Client: What surface does this minibinder cover on the WSC-domain-containing protein from Lentinus tigrinus?

Target: MRFTPLTLIALALPVYVYSFDPPTLPFGWTTWYACVVDNPSRVIVDDVITQSSNNTPAACIEHCDAQLYLWAGVEYSNECHCGIGLQPLGPPPQAPVSECDLPCSGDPNLACGGSWRIQIYLCTGLPRCGA

Starting binder: SLMQILQKMQMLLYRMLKRALKKLKKKKKKKKPSGPPPGPPGPPGPDEDEILMEIRMLKQALMFVMQLQYHLQQQ

Here is the predicted structure of the unmutated complex.
């Protein structure tokens, strides 16, 4: 049996179970890592975790920015993480974006990480963010 | 190595930023109002301005160190 052109095309196409909207981020903040493997020691240094029924990347970032943190992350649908840095020093273990597939508690059209999977945001527009 | 030096600087900056954030929290707790203030909230005091400037400078230093680390990783 030989592969047909349609069979080869189907094998090359990515399969998406659910497509999330891109989040609108507050001014000066960027997506630093799309999806990172988190652990009990935490990738975010001095990680302050808040559980919210209204969690979105924008809401979490605003929460962290108001507390003057440089780093924000959304995890497990309802977790907002804030902190001062990343650990270990160097790039954290990254995961496929498909593993950050839990809808945000504050907006089901947006992704908010997964089980031990965190989306990482950084204030890159200093001094405007973190003021 | 240069990367090891940058990593040591990064850890020092994390420690300094953590300390500065704690100082800011202590200053805000000591300024609790006894009742609702009339009009808009006033500006931060002079010592609070110094802590805020330190925090801003530490954030900029961290961003600079991270940019250097990124360039080293590309080589």
């Amino acid at each position: 049996m030989r592969f047909t052109p349609l069979t080869l095309i189907a094998l090359a196409l990515p399969v998406y179970v659910y497509s999330f909207d891109p989040p609108t981020l507050p001014f000066g903040w960027t997506t630093w890592y799309a999806c990172v493997v988190d652990n009990p020691s935490r990738v975010i240094v001095d990680d302050v975790i808040t559980q919210s029924s209204n969690n979105t990347p924008a809401a979490c970032i605003e929460h962290c920015d108001a507390q003057l943190y440089l780093w924000a992350g959304v995890e497990y649908s309802n977790e907002c993480h804030c902190g001062i840095g990343l650990q270990p020093l160097g790039p954290p273990p990254q995961a496929p974006v498909s593993e950050c597939d839990l809808p945000c508690s504050g907006d089901p059209n947006l992704a908010c990480g997964g089980s031990w999977r965190i989306q990482i945001y950084l204030c890159t527009g200093l001094p405007r963010c973190g003021a | 190595s240069l990367m090891q030096i940058l990593q040591k600087m990064q850890m020092l900056l994390y420690r300094m930023l953590k300390r500065a954030l704690k100082k800011l929290k202590k200053k805000k707790k000591k300024k609790k109002p006894s009742g609702p203030p009339p009009g808009p909230p006033g500006p931060p005091g002079p010592d609070e301005d110094e802590i805020l400037m330190e925090i801003r400078m530490l954030k900029q230093a961290l961003m600079f160190v991270m940019q250097l680390q990124y360039h080293l990783q590309q080589q």

Consultant: A largely nonpolar one, made of loops and strands. The binder's first helix lies along target V45, D46, Y69, I84 and L89. Its second covers target L68, L70, W32, W71 and the stretch from L122 to L126. All structures and binding effects here come from computation rather than measurement.

Client: What does L21Y do in the first helix?

Consultant: It is predicted to impair binding severely. Binder L21 rests against target Y69, whereas the tyrosine candidate has no reliable pose. A large ring may not fit where leucine does.

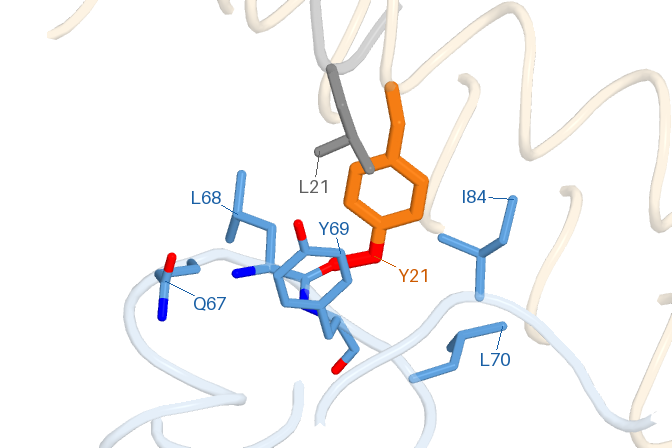
L21Y near target L68, Y69 and I84, with the old side chain gray, the new one orange and target residues blue. Each close-up shows one of several predicted models, with close polar atoms joined by dashes; a bond that most other predictions lack is treated as absent in the text.

Client: And L21R?

Consultant: That is predicted to diminish binding sharply, and its placement is uncertain. Arginine puts a long, charged side chain where leucine offers target Y69 a compact, nonpolar surface, probably a poor trade.

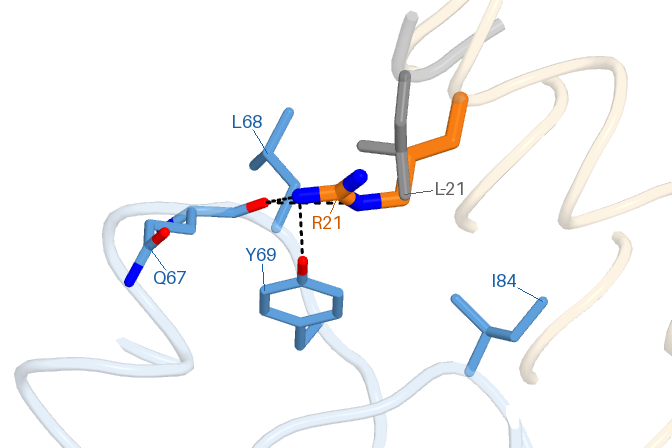
L21R beside target Q67, L68, Y69 and I84.

Client: What about M63F in the second helix?

Consultant: The edit is predicted to be very damaging. Binder M63 lies across target L122, T124 and L126, but no dependable pose emerges with phenylalanine. Both are nonpolar, so the rigid ring's bulk is the likelier problem.

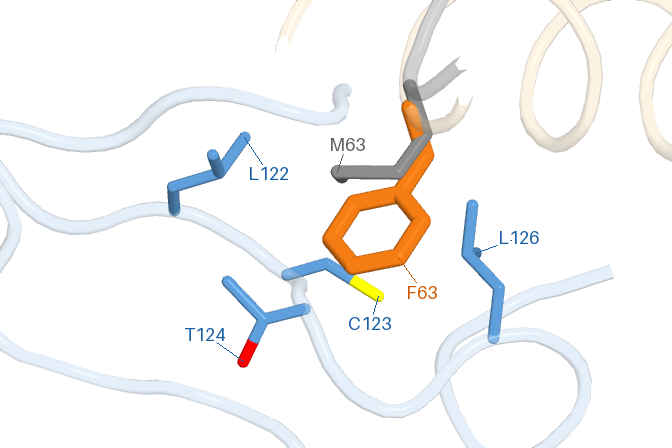
M63F with target L122, T124 and L126.

Client: How does M66Y fare?

Consultant: It is predicted to impair binding. Binder M66 nestles against target W32 and W71, while the tyrosine version cannot be placed with confidence. Tryptophans can welcome another ring, but there may be too little room here.

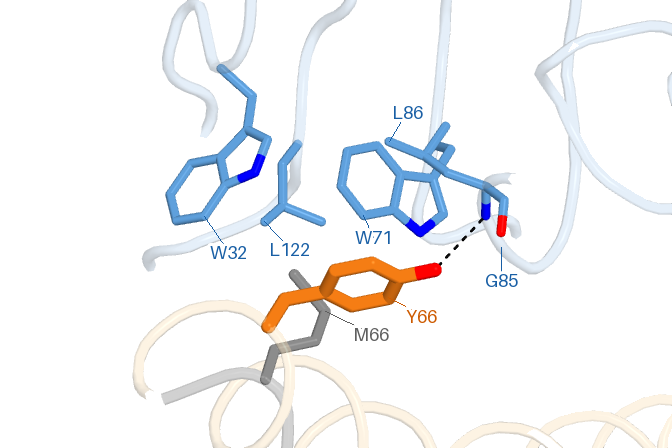
M66Y next to target W32, W71 and L122.

Client: Back at binder position 21, what of L21K?

Consultant: Lysine is predicted to diminish binding greatly, leaving no trustworthy pose. Taken with tyrosine and arginine, this suggests that the spot beside target Y69 prefers a moderately sized, wholly nonpolar side chain.

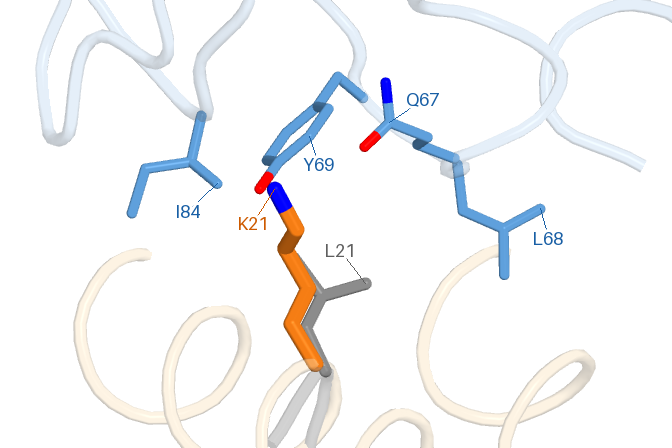
L21K overlaid on the earlier design's pose, near target L68 and Y69.

Client: What happens with M11L+Y14H+K59V?

Consultant: Together they are predicted to be highly damaging. In the starting design, binder M11 touches target L89. Binder Y14 covers target V45, I84 and G85 and hydrogen-bonds to the L86 backbone, while binder K59 bonds to the backbone of target L68 and G130. Valine cannot make such side-chain bonds, but with three edits and an uncertain pose, blame cannot be assigned.

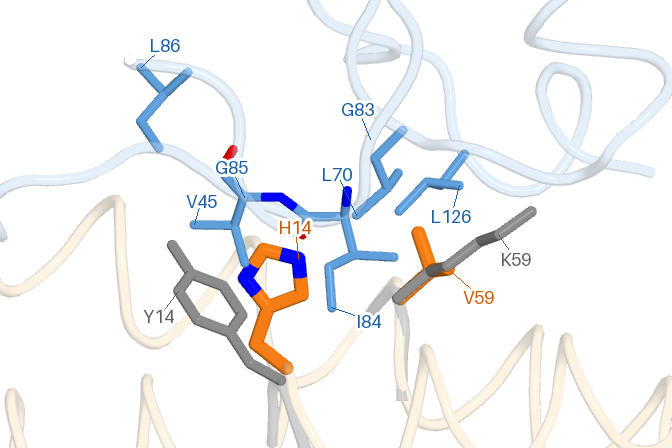
Y14H and K59V overlaid on the earlier design's pose, with target V45, L70, I84 and L126.

Client: And I55K+K59M+Q60S?

Consultant: This set is predicted to impair binding heavily, with no settled pose. Before the edits, binder I55 grazes target L68 and binder Q60 leans on target L126. Methionine keeps much of binder K59's length but lacks its hydrogen-bonding amine, which may matter, though the other edits could too.

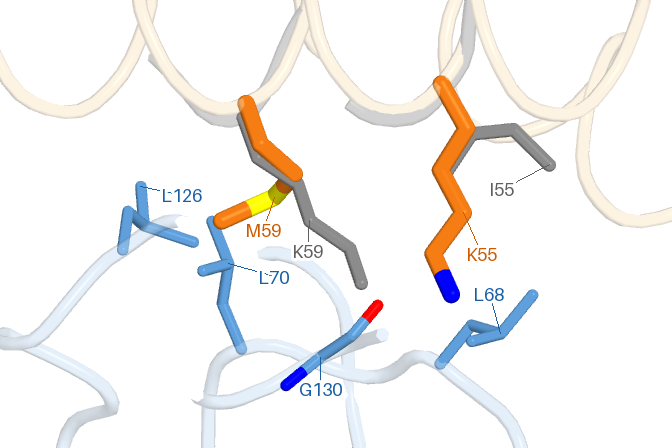
K59M and I55K overlaid on the earlier design's pose, near target L68, L70, L126 and G130.

Client: What does K59Y do alone?

Consultant: It is predicted to diminish binding. Tyrosine keeps the backbone bond to target L68 and the contact with L70, and newly reaches I84. However, it gives up the bond to target G130 and packing against L68 and L126, and binder M66 loses target W32. Lysine seems better at bridging the two loops.

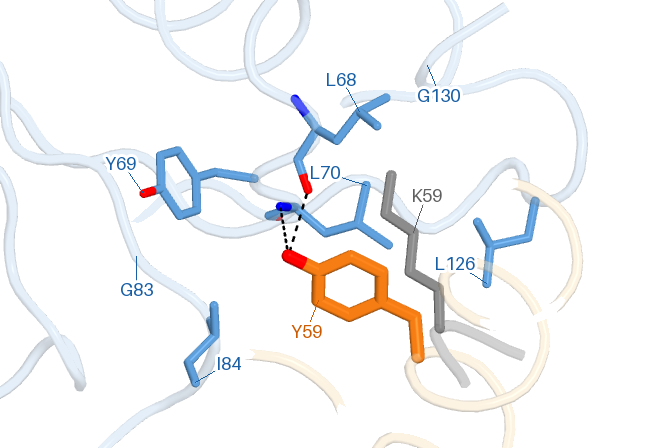
K59Y among target L68, L70, I84, L126 and G130.

Client: And Y14H by itself?

Consultant: Histidine is predicted to be severely damaging. It may sit poorly where tyrosine covers target V45, I84 and G85 and bonds to L86, but without a credible pose the contacts cannot say why. This edit could suffice to explain the earlier combination containing it.

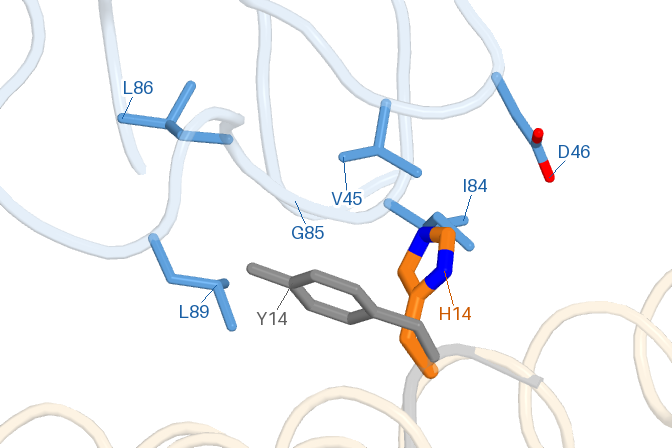
Y14H overlaid on the earlier design's pose, by target V45, I84, G85 and L86.

Client: How about L17F+K18E+R56M?

Consultant: The trio is predicted to impair binding greatly, and its pose is unresolved. Binder L17 ordinarily contacts target I84, binder K18 forms a salt bridge with target D46, and binder R56 only brushes target P127. Glutamate would set like charges together at D46, a plausible cause that is not isolated here.

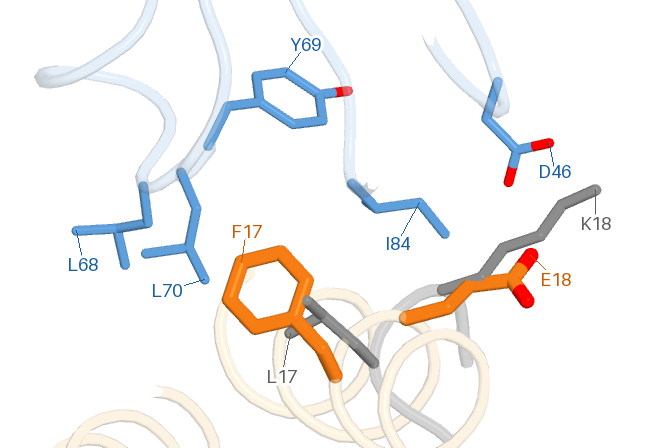
K18E and L17F with target D46, Y69 and I84.

Client: What does M66I do?

Consultant: It is predicted to boost binding substantially, making this the best design so far. Isoleucine keeps methionine's contacts with target W32 and W71, and binder Y70 now settles against W32 too. A shorter, less flexible nonpolar side chain may seat this helix more snugly.

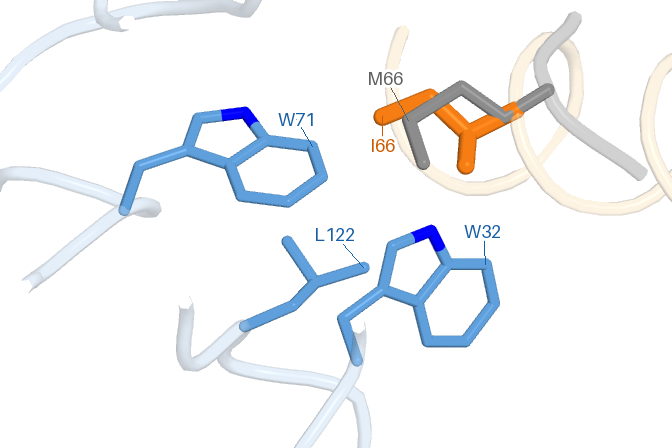
M66I against target W32, W71 and L122.

Client: With that carried forward, what about M63V?

Consultant: Valine is predicted to improve binding, so it joins M66I in the best design so far. It only skims target L70, C123 and T124, where methionine lies against L122, T124 and L126. Thinner contact does not explain a gain, although the phenylalanine result also suggests limited space.

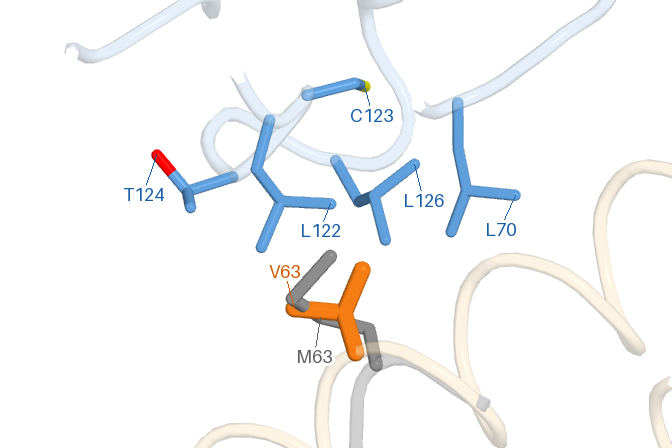
M63V near target L70, L122, T124 and L126.

Client: What if Q10K+L17K+I66F is added?

Consultant: That is predicted to be very damaging, with no convincing pose. In the best design so far, binder Q10 meets target L89, binder L17 meets target I84, and binder I66 touches target W32, W71 and L122. Charges beside nonpolar residues or a ring crowding the tryptophans could each contribute.

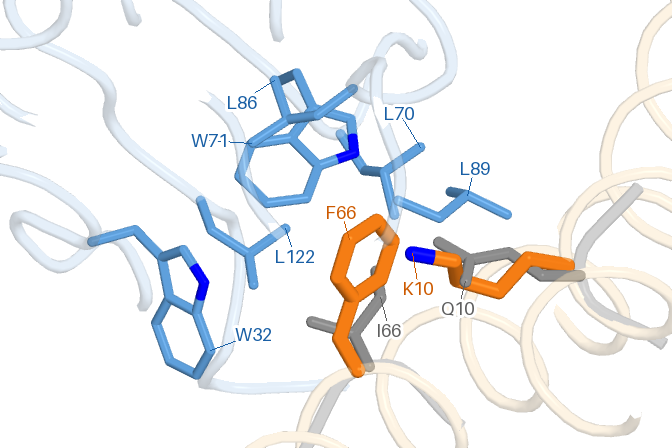
I66F and Q10K overlaid on the earlier design's pose, with target W32, W71, L89 and L122.

Client: And L21T+L62F+Q73I?

Consultant: These are predicted to diminish binding drastically, and the new contacts are uncertain. Beforehand, binder L21 covers target L68 and Y69, binder L62 rests on target L70, and binder Q73 grazes target L89 to P91. Threonine may offer too little nonpolar surface, or phenylalanine too much bulk.

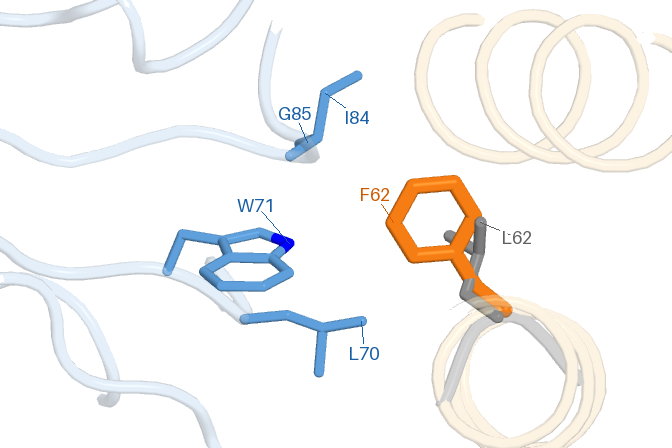
L62F beside target L70, W71 and I84.

Client: What comes of Y14Q+R56D+Q73R?

Consultant: The combination is predicted to be advantageous and becomes the best design so far. Binder Q14 keeps only target I84, giving up tyrosine's contacts with G85 and L89 and its bond to L86. Binder position 56 shifts from brushing target P127 to brushing G130. Binder R73 turns a faint contact into a hydrogen bond with the backbone of target L89. Elsewhere, binder V63 gains packing on target T124, while binder I66 loses target L122.

The new bond may help, but no single edit can take credit. Tyrosine is evidently dispensable in this setting, so histidine's result may reflect more than lost contacts.

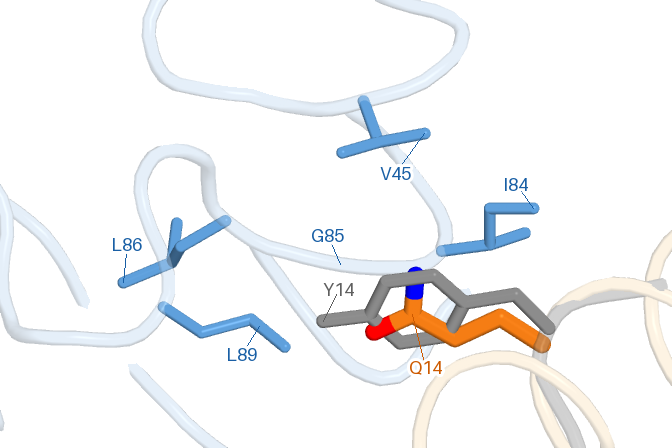
Y14Q with target V45, I84, G85, L86 and L89.

Client: Building on that, what about Q14R+L52F+Y70R?

Consultant: They are predicted to be tolerated, leaving binding about the same, and are not kept. Binder R14 trades target I84 for G85 and a backbone bond to L86. Binder F52 presses on target L68, which leucine only grazes, and binder R70 retains target W32 while adding a bond to its backbone. Binder I66 regains target L122 and binder R73 reaches target P91, but binder Q10 loses target L89. The extra contacts bring no net predicted gain.

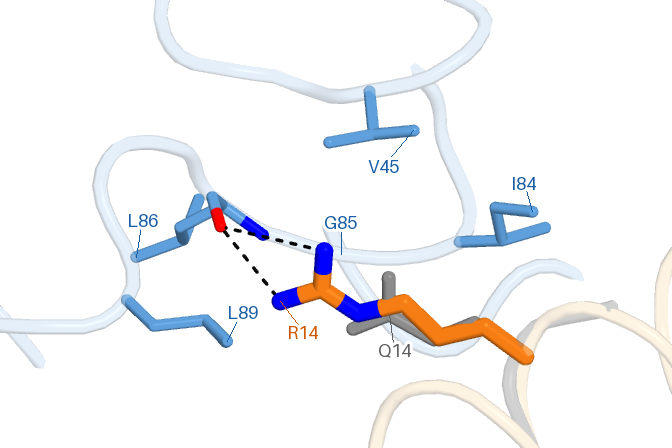
Q14R near target I84, G85, L86 and L89.

Client: Which design is best overall?

Consultant: The one carrying Y14Q+R56D+M63V+M66I+Q73R. It is predicted to improve binding greatly over the start, and its modelled interface is confident.

Final binder: SLMQILQKMQMLLQRMLKRALKKLKKKKKKKKPSGPPPGPPGPPGPDEDEILMEIDMLKQALVFVIQLQYHLRQQ

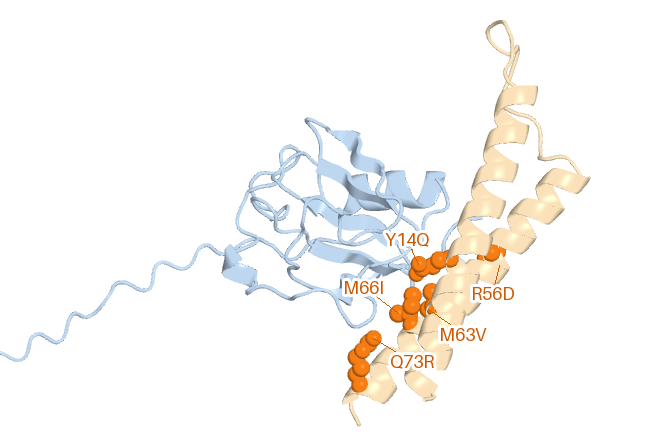
The final complex, with the target pale blue, the binder pale orange and side chains that differ from the start as orange spheres.

Client: So what does this target want from a binder?

Consultant: The predictions favor compact nonpolar side chains at the core: isoleucine at binder 66 against target W32 and W71, valine at 63 by target T124, and leucine at 21 against target L68 and Y69. Binder L17 and L62 cover target I84 and L70, and binder Q7, Q10 and M11 surround target L89, though none is tested alone.

Around that core, they favor lysine at binder 59, bonding to the backbone of target L68 and C129 in the final design. Binder K18's salt bridge to target D46 and binder R73's backbone bond to target L89 also look useful, on evidence from combined edits only. Binder 14 can accommodate tyrosine, glutamine or arginine in the settings tried.

They disfavor aromatic rings at binder 21, 59, 63 and 66, positive charge at 21, and histidine at 14. Overall, they reward a close fit more than larger side chains or additional contacts.